# Side chains at the interface of a minibinder and a SymE-like protein

The starting design is an 82-residue helical minibinder that lays its first and third helices against its target, a toxin SymE-like domain-containing protein from Flavobacteriales. All structures and binding outcomes described here come from computation, not measurement.

Target sequence: MCNFRVLTEEEENQIVLDTRYITVNRIPIKGHYNPHECCSKVQLQGRWIDKCGFKPNDKLTVSVYRNRLVIEKQKPNTINPKILAREQKAHEKYVRERVLQMLGPDIVKQLSFKNGEIKWRR

Starting binder sequence: SKYPLPSKAEREEAKENVDKMNTLVRQLILEPGYISEKEFEESKRLHKRLYEDYLNGKISAKQLIQKMKRNLMRLYRKMLAQ

The two are predicted to dock like this:
């Protein structure tokens, strides 16, 4: 008799949809003078990848642990760090200007506007 | 009344300034632990009374901001005296 309660996202992510058995392959490392240097290769292919939600052209991350690889979809908030920093600095300037209009320069010079926070300077 | 009663647009701008000042007191005074939640609620009640005075023409928009700014600095100086 199946249990029909609604699962959390975390519980759904723990359900095993399929189990595959693969062998780690040996491949040469590129280098004309050292053809005997090799590294490990793990190859994953097949419709079961599509069925678990990984589609062609998806961006993935691989987390490397001792005796374990975790492969997940790249999170949507992976933004170019330079663009993120520029946007954060622009926001800090905007907030500082608004607070300057309200509180005046004497108070504002006592404040820090870093990391998205407004704090008294030390 | 000592000052002309504010228009709808002026009331909305002043209300936004009160909300911003309450946010600043929260971030700069309450969250660092300089005052209790009770003292923060007292600060919000003070700002509400000042806003009502503004709506009734008892103080100007400039005085509303100045008085809330004085309250912020009073709370900060209270912490420094500890």
């Amino acid at each position: 008799m199946c249990n029909f309660r609604v699962l959390t996202e975390e519980e759904e992510n723990q359900i095993v949809l399929d189990t595959r058995y693969i062998t780690v392959n040996r491949i040469p490392i590129k280098g004309h003078y050292n053809p005997h240097e090799c590294c490990s290769k793990v190859q994953l292919q097949g419709r079961w990848i599509d069925k678990c939600g990984f589609k062609p052209n998806d961006k993935l991350t691989v987390s490397v642990y001792r005796n374990r690889l975790v492969i997940e979809k790249q999170k949507p908030n992976t933004i170019n760090p330079k663009i993120l920093a520029r946007e954060q600095k622009a926001h800090e300037k905007y907030v500082r200007e608004r607070v300057l209009q309200m509180l005046g320069p004497d108070i504002v010079k006592q404040l820090s506007f870093k990391n998205g926070e407004i704090k008294w300077r030390r | 009344s000592k000052y002309p009663l504010p228009s709808k647009a002026e009331r909305e701008e002043a209300k936004e300034n009160v909300d911003k000042m309450n946010t600043l007191v929260r971030q700069l005074i309450l969250e660092p632990g300089y005052i209790s939640e009770k003292e923060f609620e007292e600060s919000k009640r003070l700002h509400k009374r000042l806003y009502e005075d503004y709506l009734n023409g008892k103080i100007s928009a400039k005085q509303l901001i100045q008085k809330m700014k004085r309250n912020l600095m009073r709370l900060y100086r209270k912490m420094l005296a500890q």

On the binder's first helix, N17, K20 and M21 gather around target M102, with K20 also near target R98. Binder M21 and L24 touch target L103. Further along, binder L28 rests among the target's strand residues L111, I118, K119 and W120, and binder I29 also meets W120. From the third helix, K69 and L72 reach target L103, K69 and M73 reach target I107, and Y76 lies against target W120.

Each round makes one change to the binder and compares the result with the parent, the best design so far.

## Round 1: K20L

Replacing K20 with leucine in the first helix is predicted to strengthen binding greatly. The lysine touches target M102 but holds its positive charge near that of target R98. Leucine keeps the M102 contact and also fits against target R98 and V99. Nearby, binder N17 gains a hydrogen bond to R98, binder L24 trades target L103 for V99 and I118, and binder K69 loses touch with target I107.

The gain probably reflects both relief of charge repulsion and better nonpolar packing. This variant becomes the parent.

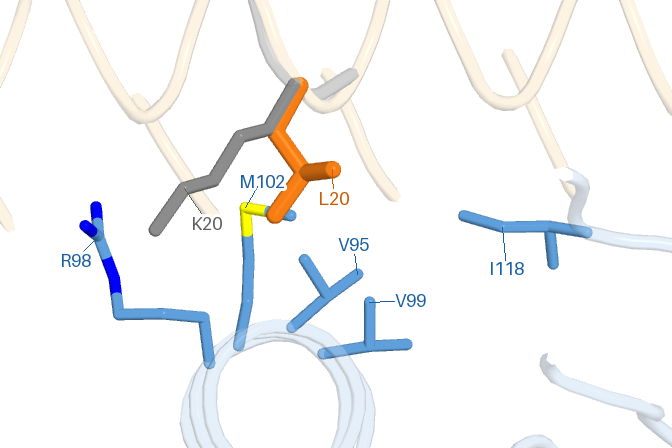
K20L is shown with the old binder laid onto the new pose, the old side chain in gray, the new one in orange, and target V95, R98, V99, M102 and I118 in blue. Only one of the repeated predictions is pictured each time, with dashes for its possible hydrogen bonds; the description keeps to bonds found in a majority of the models.

## Round 2: L20W

Tryptophan at the same position ranks lower than the parent. It retains target R98 and M102 but touches V95 in place of V99. Binder L24 and K69 regain their contacts with target L103 and I107, respectively, while binder Y76 loses a hydrogen bond to target Q110 and binder M79 leaves target W120. The bulky ring seems to shift how the whole binder sits, and L20 stays.

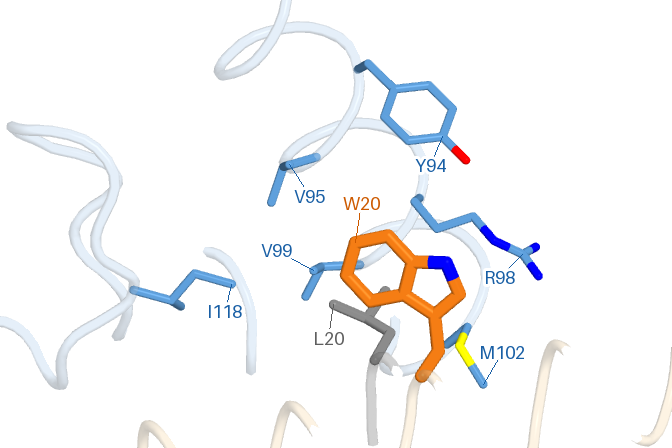
L20W is shown with target Y94, V95, R98, V99, M102 and I118.

## Round 3: A81N

Changing A81 to asparagine, at the end of the third helix, is predicted to be neutral. Neither residue makes a lasting contact with the target, so the added amide has no evident partner there. The parent keeps A81.

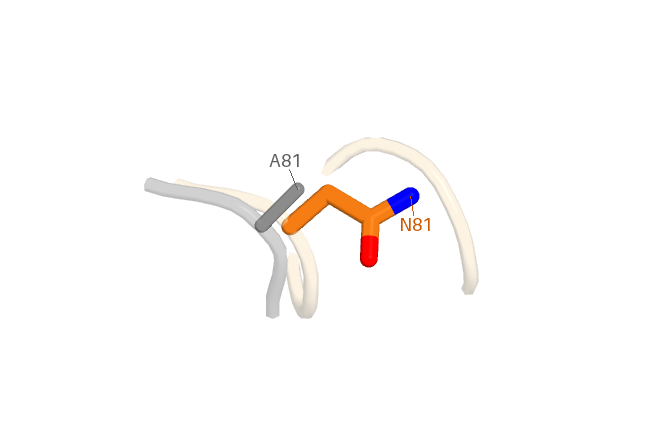
A81N is shown with no target residue close enough to draw.

## Round 4: L28Y

Putting tyrosine in place of L28 in the first helix is predicted to be severely damaging. The leucine nestles among target L111, I118, K119 and W120, and forms a backbone hydrogen bond with W120. The variant cannot be placed reliably on the target, so its contacts are unknown. A reasonable inference is that this site cannot accommodate a longer, rigid ring with a polar tip. L28 is retained.

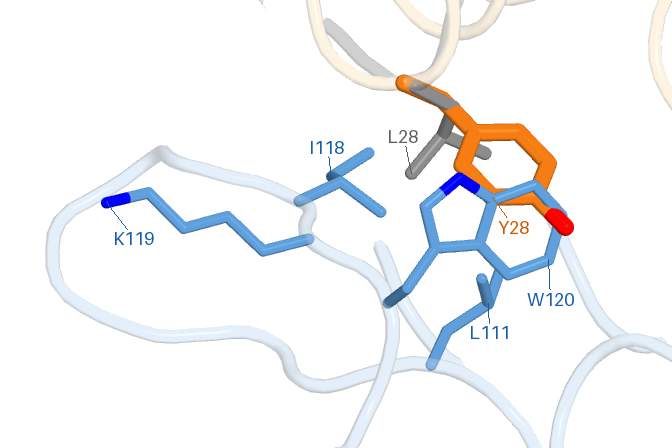
L28Y is shown with the variant laid onto the parent's pose, beside target L111, I118, K119 and W120.

## Round 5: K44E

Swapping K44 for glutamate in the second helix leaves the ranking about the same. The charge is reversed, but neither side chain steadily engages the target, which may be why the sign matters so little. The change is not carried forward.

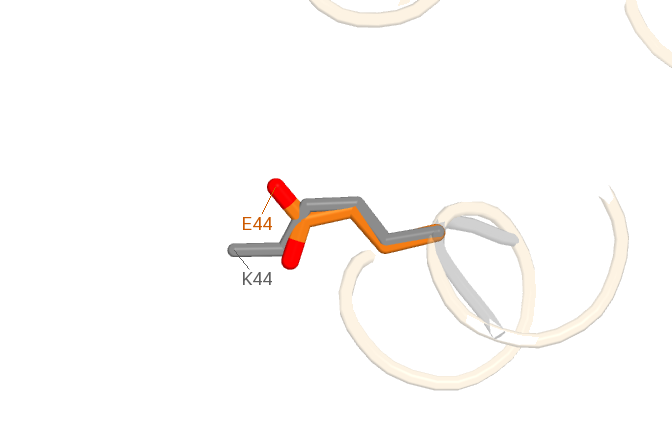
K44E is shown with the old binder laid onto the new pose and no target residue near enough to draw.

## Round 6: Q27H

Histidine in place of Q27, in the first helix, is predicted to weaken binding. In the parent, the glutamine forms a hydrogen bond with the backbone of target I118. Histidine leans against I118 without making that bond. Hydrogen bonds depend on distance and angle, and the ring probably cannot match the geometry of the flexible amide. Q27 stays.

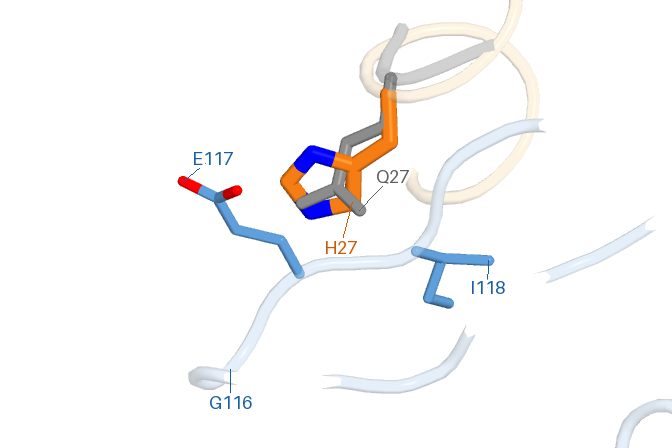
Q27H is shown beside target G116, E117 and I118.

## Round 7: L72I

Exchanging L72 for isoleucine in the third helix is predicted to be tolerated, with no clear gain. Leucine touches target L103, whereas isoleucine, which branches closer to the backbone, has no consistent target contact. Binder L20 also loses its contact with target R98, and binder K69 its hydrogen bond to the backbone of target L103. These losses do not explain the level outcome. The parent is unchanged.

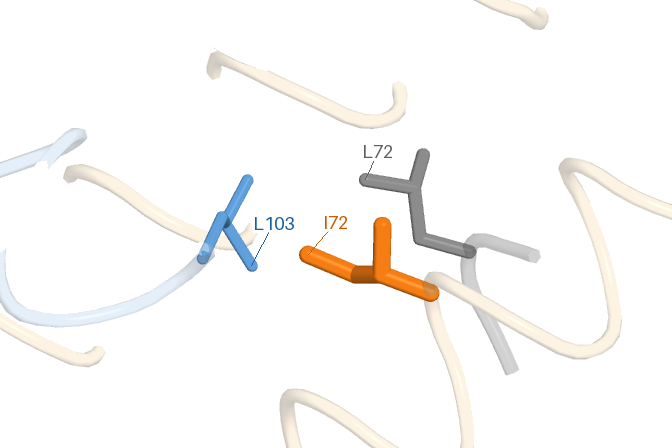
L72I is shown with target L103.

## Round 8: M79F

With phenylalanine replacing M79, late in the third helix, the design ranks about level with the parent. The methionine's contact with target W120 disappears, as does the hydrogen bond from binder Y76 to target Q110, while binder L24 picks up target L103. The gain may offset the losses, or these contacts may each contribute little. M79 is kept.

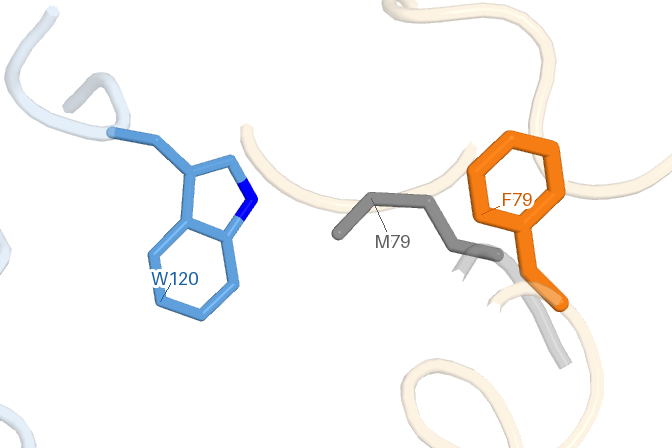
M79F is shown with target W120.

## Round 9: I65Y

Changing I65 to tyrosine in the third helix is predicted to be deleterious. Both side chains lie against target M102, so the contacts do not account for the drop. A compact aliphatic residue may simply fit here better than a large ring bearing a hydroxyl. The parent keeps I65.

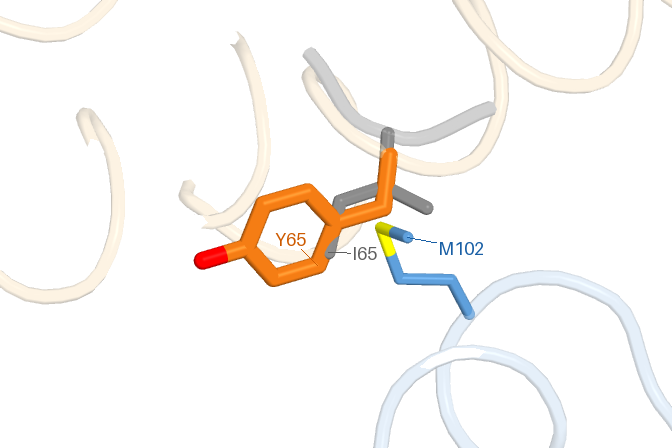
I65Y is shown next to target M102.

## Round 10: E13D

Shortening E13 to aspartate in the first helix is predicted to be beneficial. Either acid forms a salt bridge with target R98, and in the variant binder E16 also settles against target Y94. With one fewer methylene, aspartate may give up less freedom of movement in holding the arginine, or may let this end of the helix sit more favorably. D13 is carried forward alongside L20.

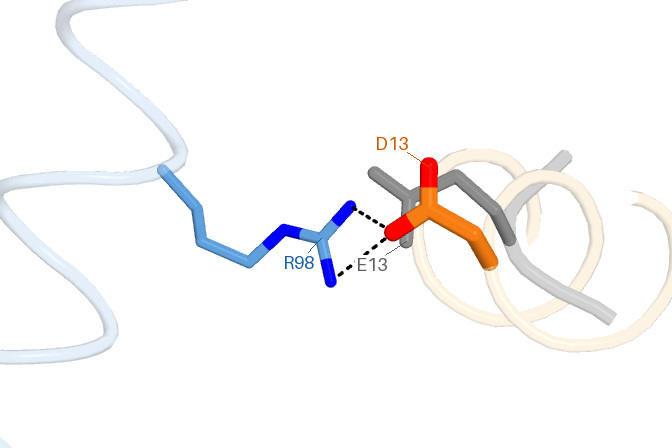
E13D is shown with target R98.

## Round 11: L72F

Phenylalanine in place of L72 ranks higher than the parent. Where leucine reaches only target L103, the ring spans L103 and I107. Binder Y76 also gains a contact with I107, although binder K69 gives up its hydrogen bond to the L103 backbone. Broader coverage of this nonpolar patch, which isoleucine does not provide, is the likely benefit. The new parent carries D13, L20 and F72.

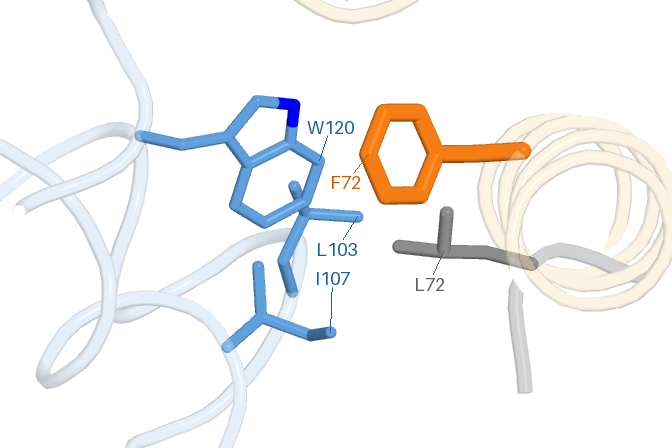
L72F is shown with target L103, I107 and W120.

## Round 12: F72Y

Turning F72 into tyrosine is predicted to weaken binding sharply. The ring still touches target L103, but both it and binder Y76 lose target I107. The only chemical difference is a hydroxyl, a group that is costly to bury without a hydrogen-bond partner. It plausibly keeps the ring from seating on the nonpolar patch. F72 remains.

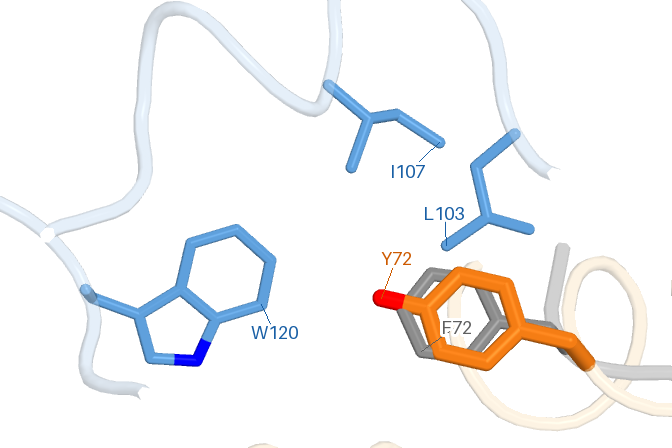
F72Y is shown with target L103, I107 and W120.

## Round 13: Q27Y

Replacing Q27 with tyrosine ranks lower. The hydrogen bond to the backbone of target I118 is lost, and the ring only grazes that residue. Histidine and tyrosine both forfeit the bond and both fall behind, which suggests that this position is valuable for a well-placed polar group. The glutamine is retained.

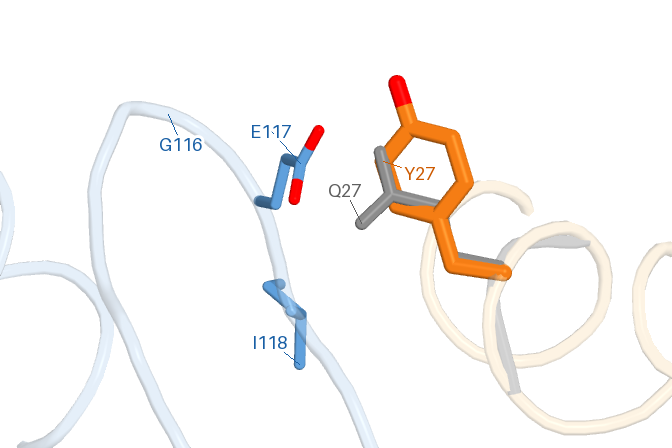
Q27Y is shown beside target G116, E117 and I118.

## Round 14: E37Q

Converting E37 to glutamine in the second helix is predicted to be neutral. The change removes a negative charge while roughly preserving shape. Neither residue holds a stable contact with the target, so the charge appears to add little. The parent stays as it is.

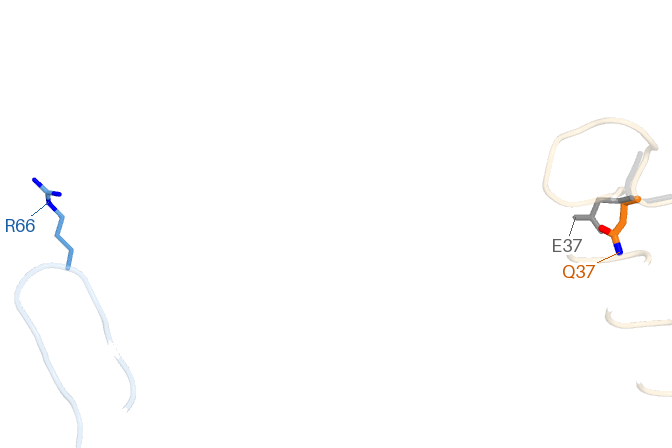
E37Q is shown with target R66.

## Round 15: F40W

Enlarging F40 to tryptophan, also in the second helix, ranks about the same as the parent. Neither ring makes a persistent target contact, so the extra surface seems to go unused. The change is not adopted.

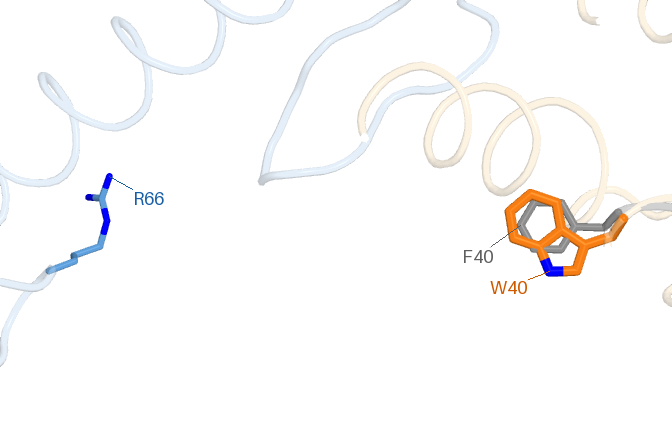
F40W is shown with target R66.

## Round 16: F40P

Proline in place of F40 is predicted to be damaging. Position 40 has no lasting target contact before or after, yet binder Q27 loses its hydrogen bond to the backbone of target I118. Proline lacks the backbone amide hydrogen that helices rely on, so it may distort the second helix and disturb the interface from a distance. F40 stays.

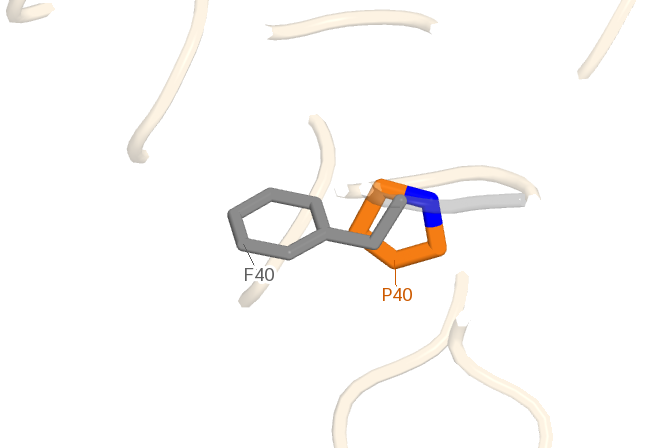
F40P is shown with the old binder laid onto the new pose and no target residue within drawing range.

## Round 17: E37D

Substituting aspartate for E37 is predicted to be tolerated, leaving the rank essentially unchanged. The shorter acid, like the longer one, finds no steady partner on the target. Together with E37Q, this suggests that modest changes in length or charge matter little here. E37 is kept.

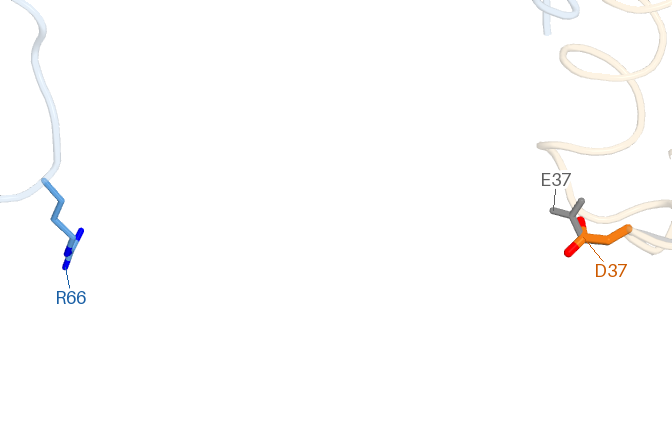
E37D is shown with target R66.

## Round 18: F40G

Reducing F40 to glycine is predicted to be neutral. Neither residue is in regular contact with the target. Since the ring can be removed without a clear penalty, the cost of proline more likely comes from its backbone constraints than from the missing phenylalanine. Glycine generally destabilizes helices too, but no such cost shows in this ranking. The parent is retained.

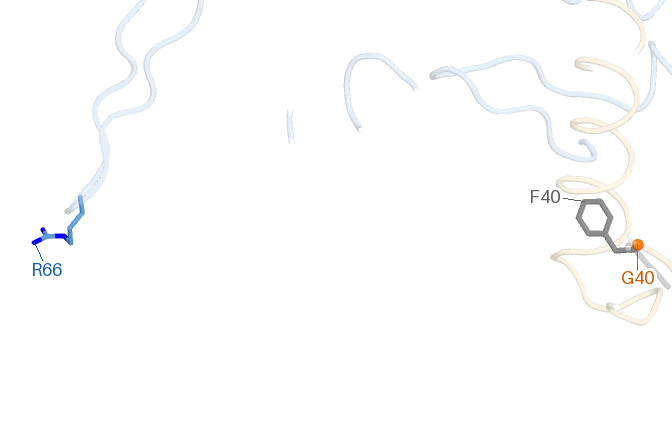
F40G is shown with target R66.

## The best design

The best design of the series is the parent established in round 11. It combines K20L, E13D and L72F, ranks far higher than the start, and has a confidently predicted interface.

Final binder sequence: SKYPLPSKAEREDAKENVDLMNTLVRQLILEPGYISEKEFEESKRLHKRLYEDYLNGKISAKQLIQKMKRNFMRLYRKMLAQ

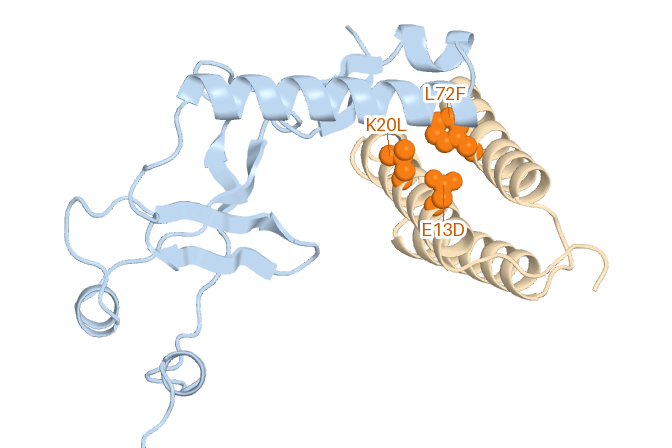
The whole final complex is shown with the target in pale blue, the binder in pale orange, and the side chains changed by E13D, K20L and L72F as orange spheres.

## What this target wants from a binder

The predictions favor a binder whose first and third helices cover the nonpolar surface formed by target V99, M102, L103, I107, L111, I118 and W120. On the binder, leucine is preferred at position 20, against target R98, V99 and M102, and at position 28, among the target's strands. Phenylalanine is preferred at position 72, where it bridges target L103 and I107. Binder M21, L24, I65, M73 and Y76 add to this packing, though of these only I65 is varied here.

Around that core, the predictions favor well-placed polar groups. Target R98 pairs with binder D13, E16 and N17, and aspartate ranks above glutamate at position 13. Binder position 27 does best with a glutamine that can hydrogen-bond to the backbone of target I118.

The predictions disfavor lysine at binder position 20 beside target R98, the aromatic replacements tried at positions 20, 27, 28 and 65, a hydroxyl on the ring at 72, and proline at 40. Tyrosine at 28 or 72 carries the largest predicted penalties. Otherwise, binder positions 37, 40, 44 and 81, which lack steady target contacts, accept the changes tried without a predicted gain.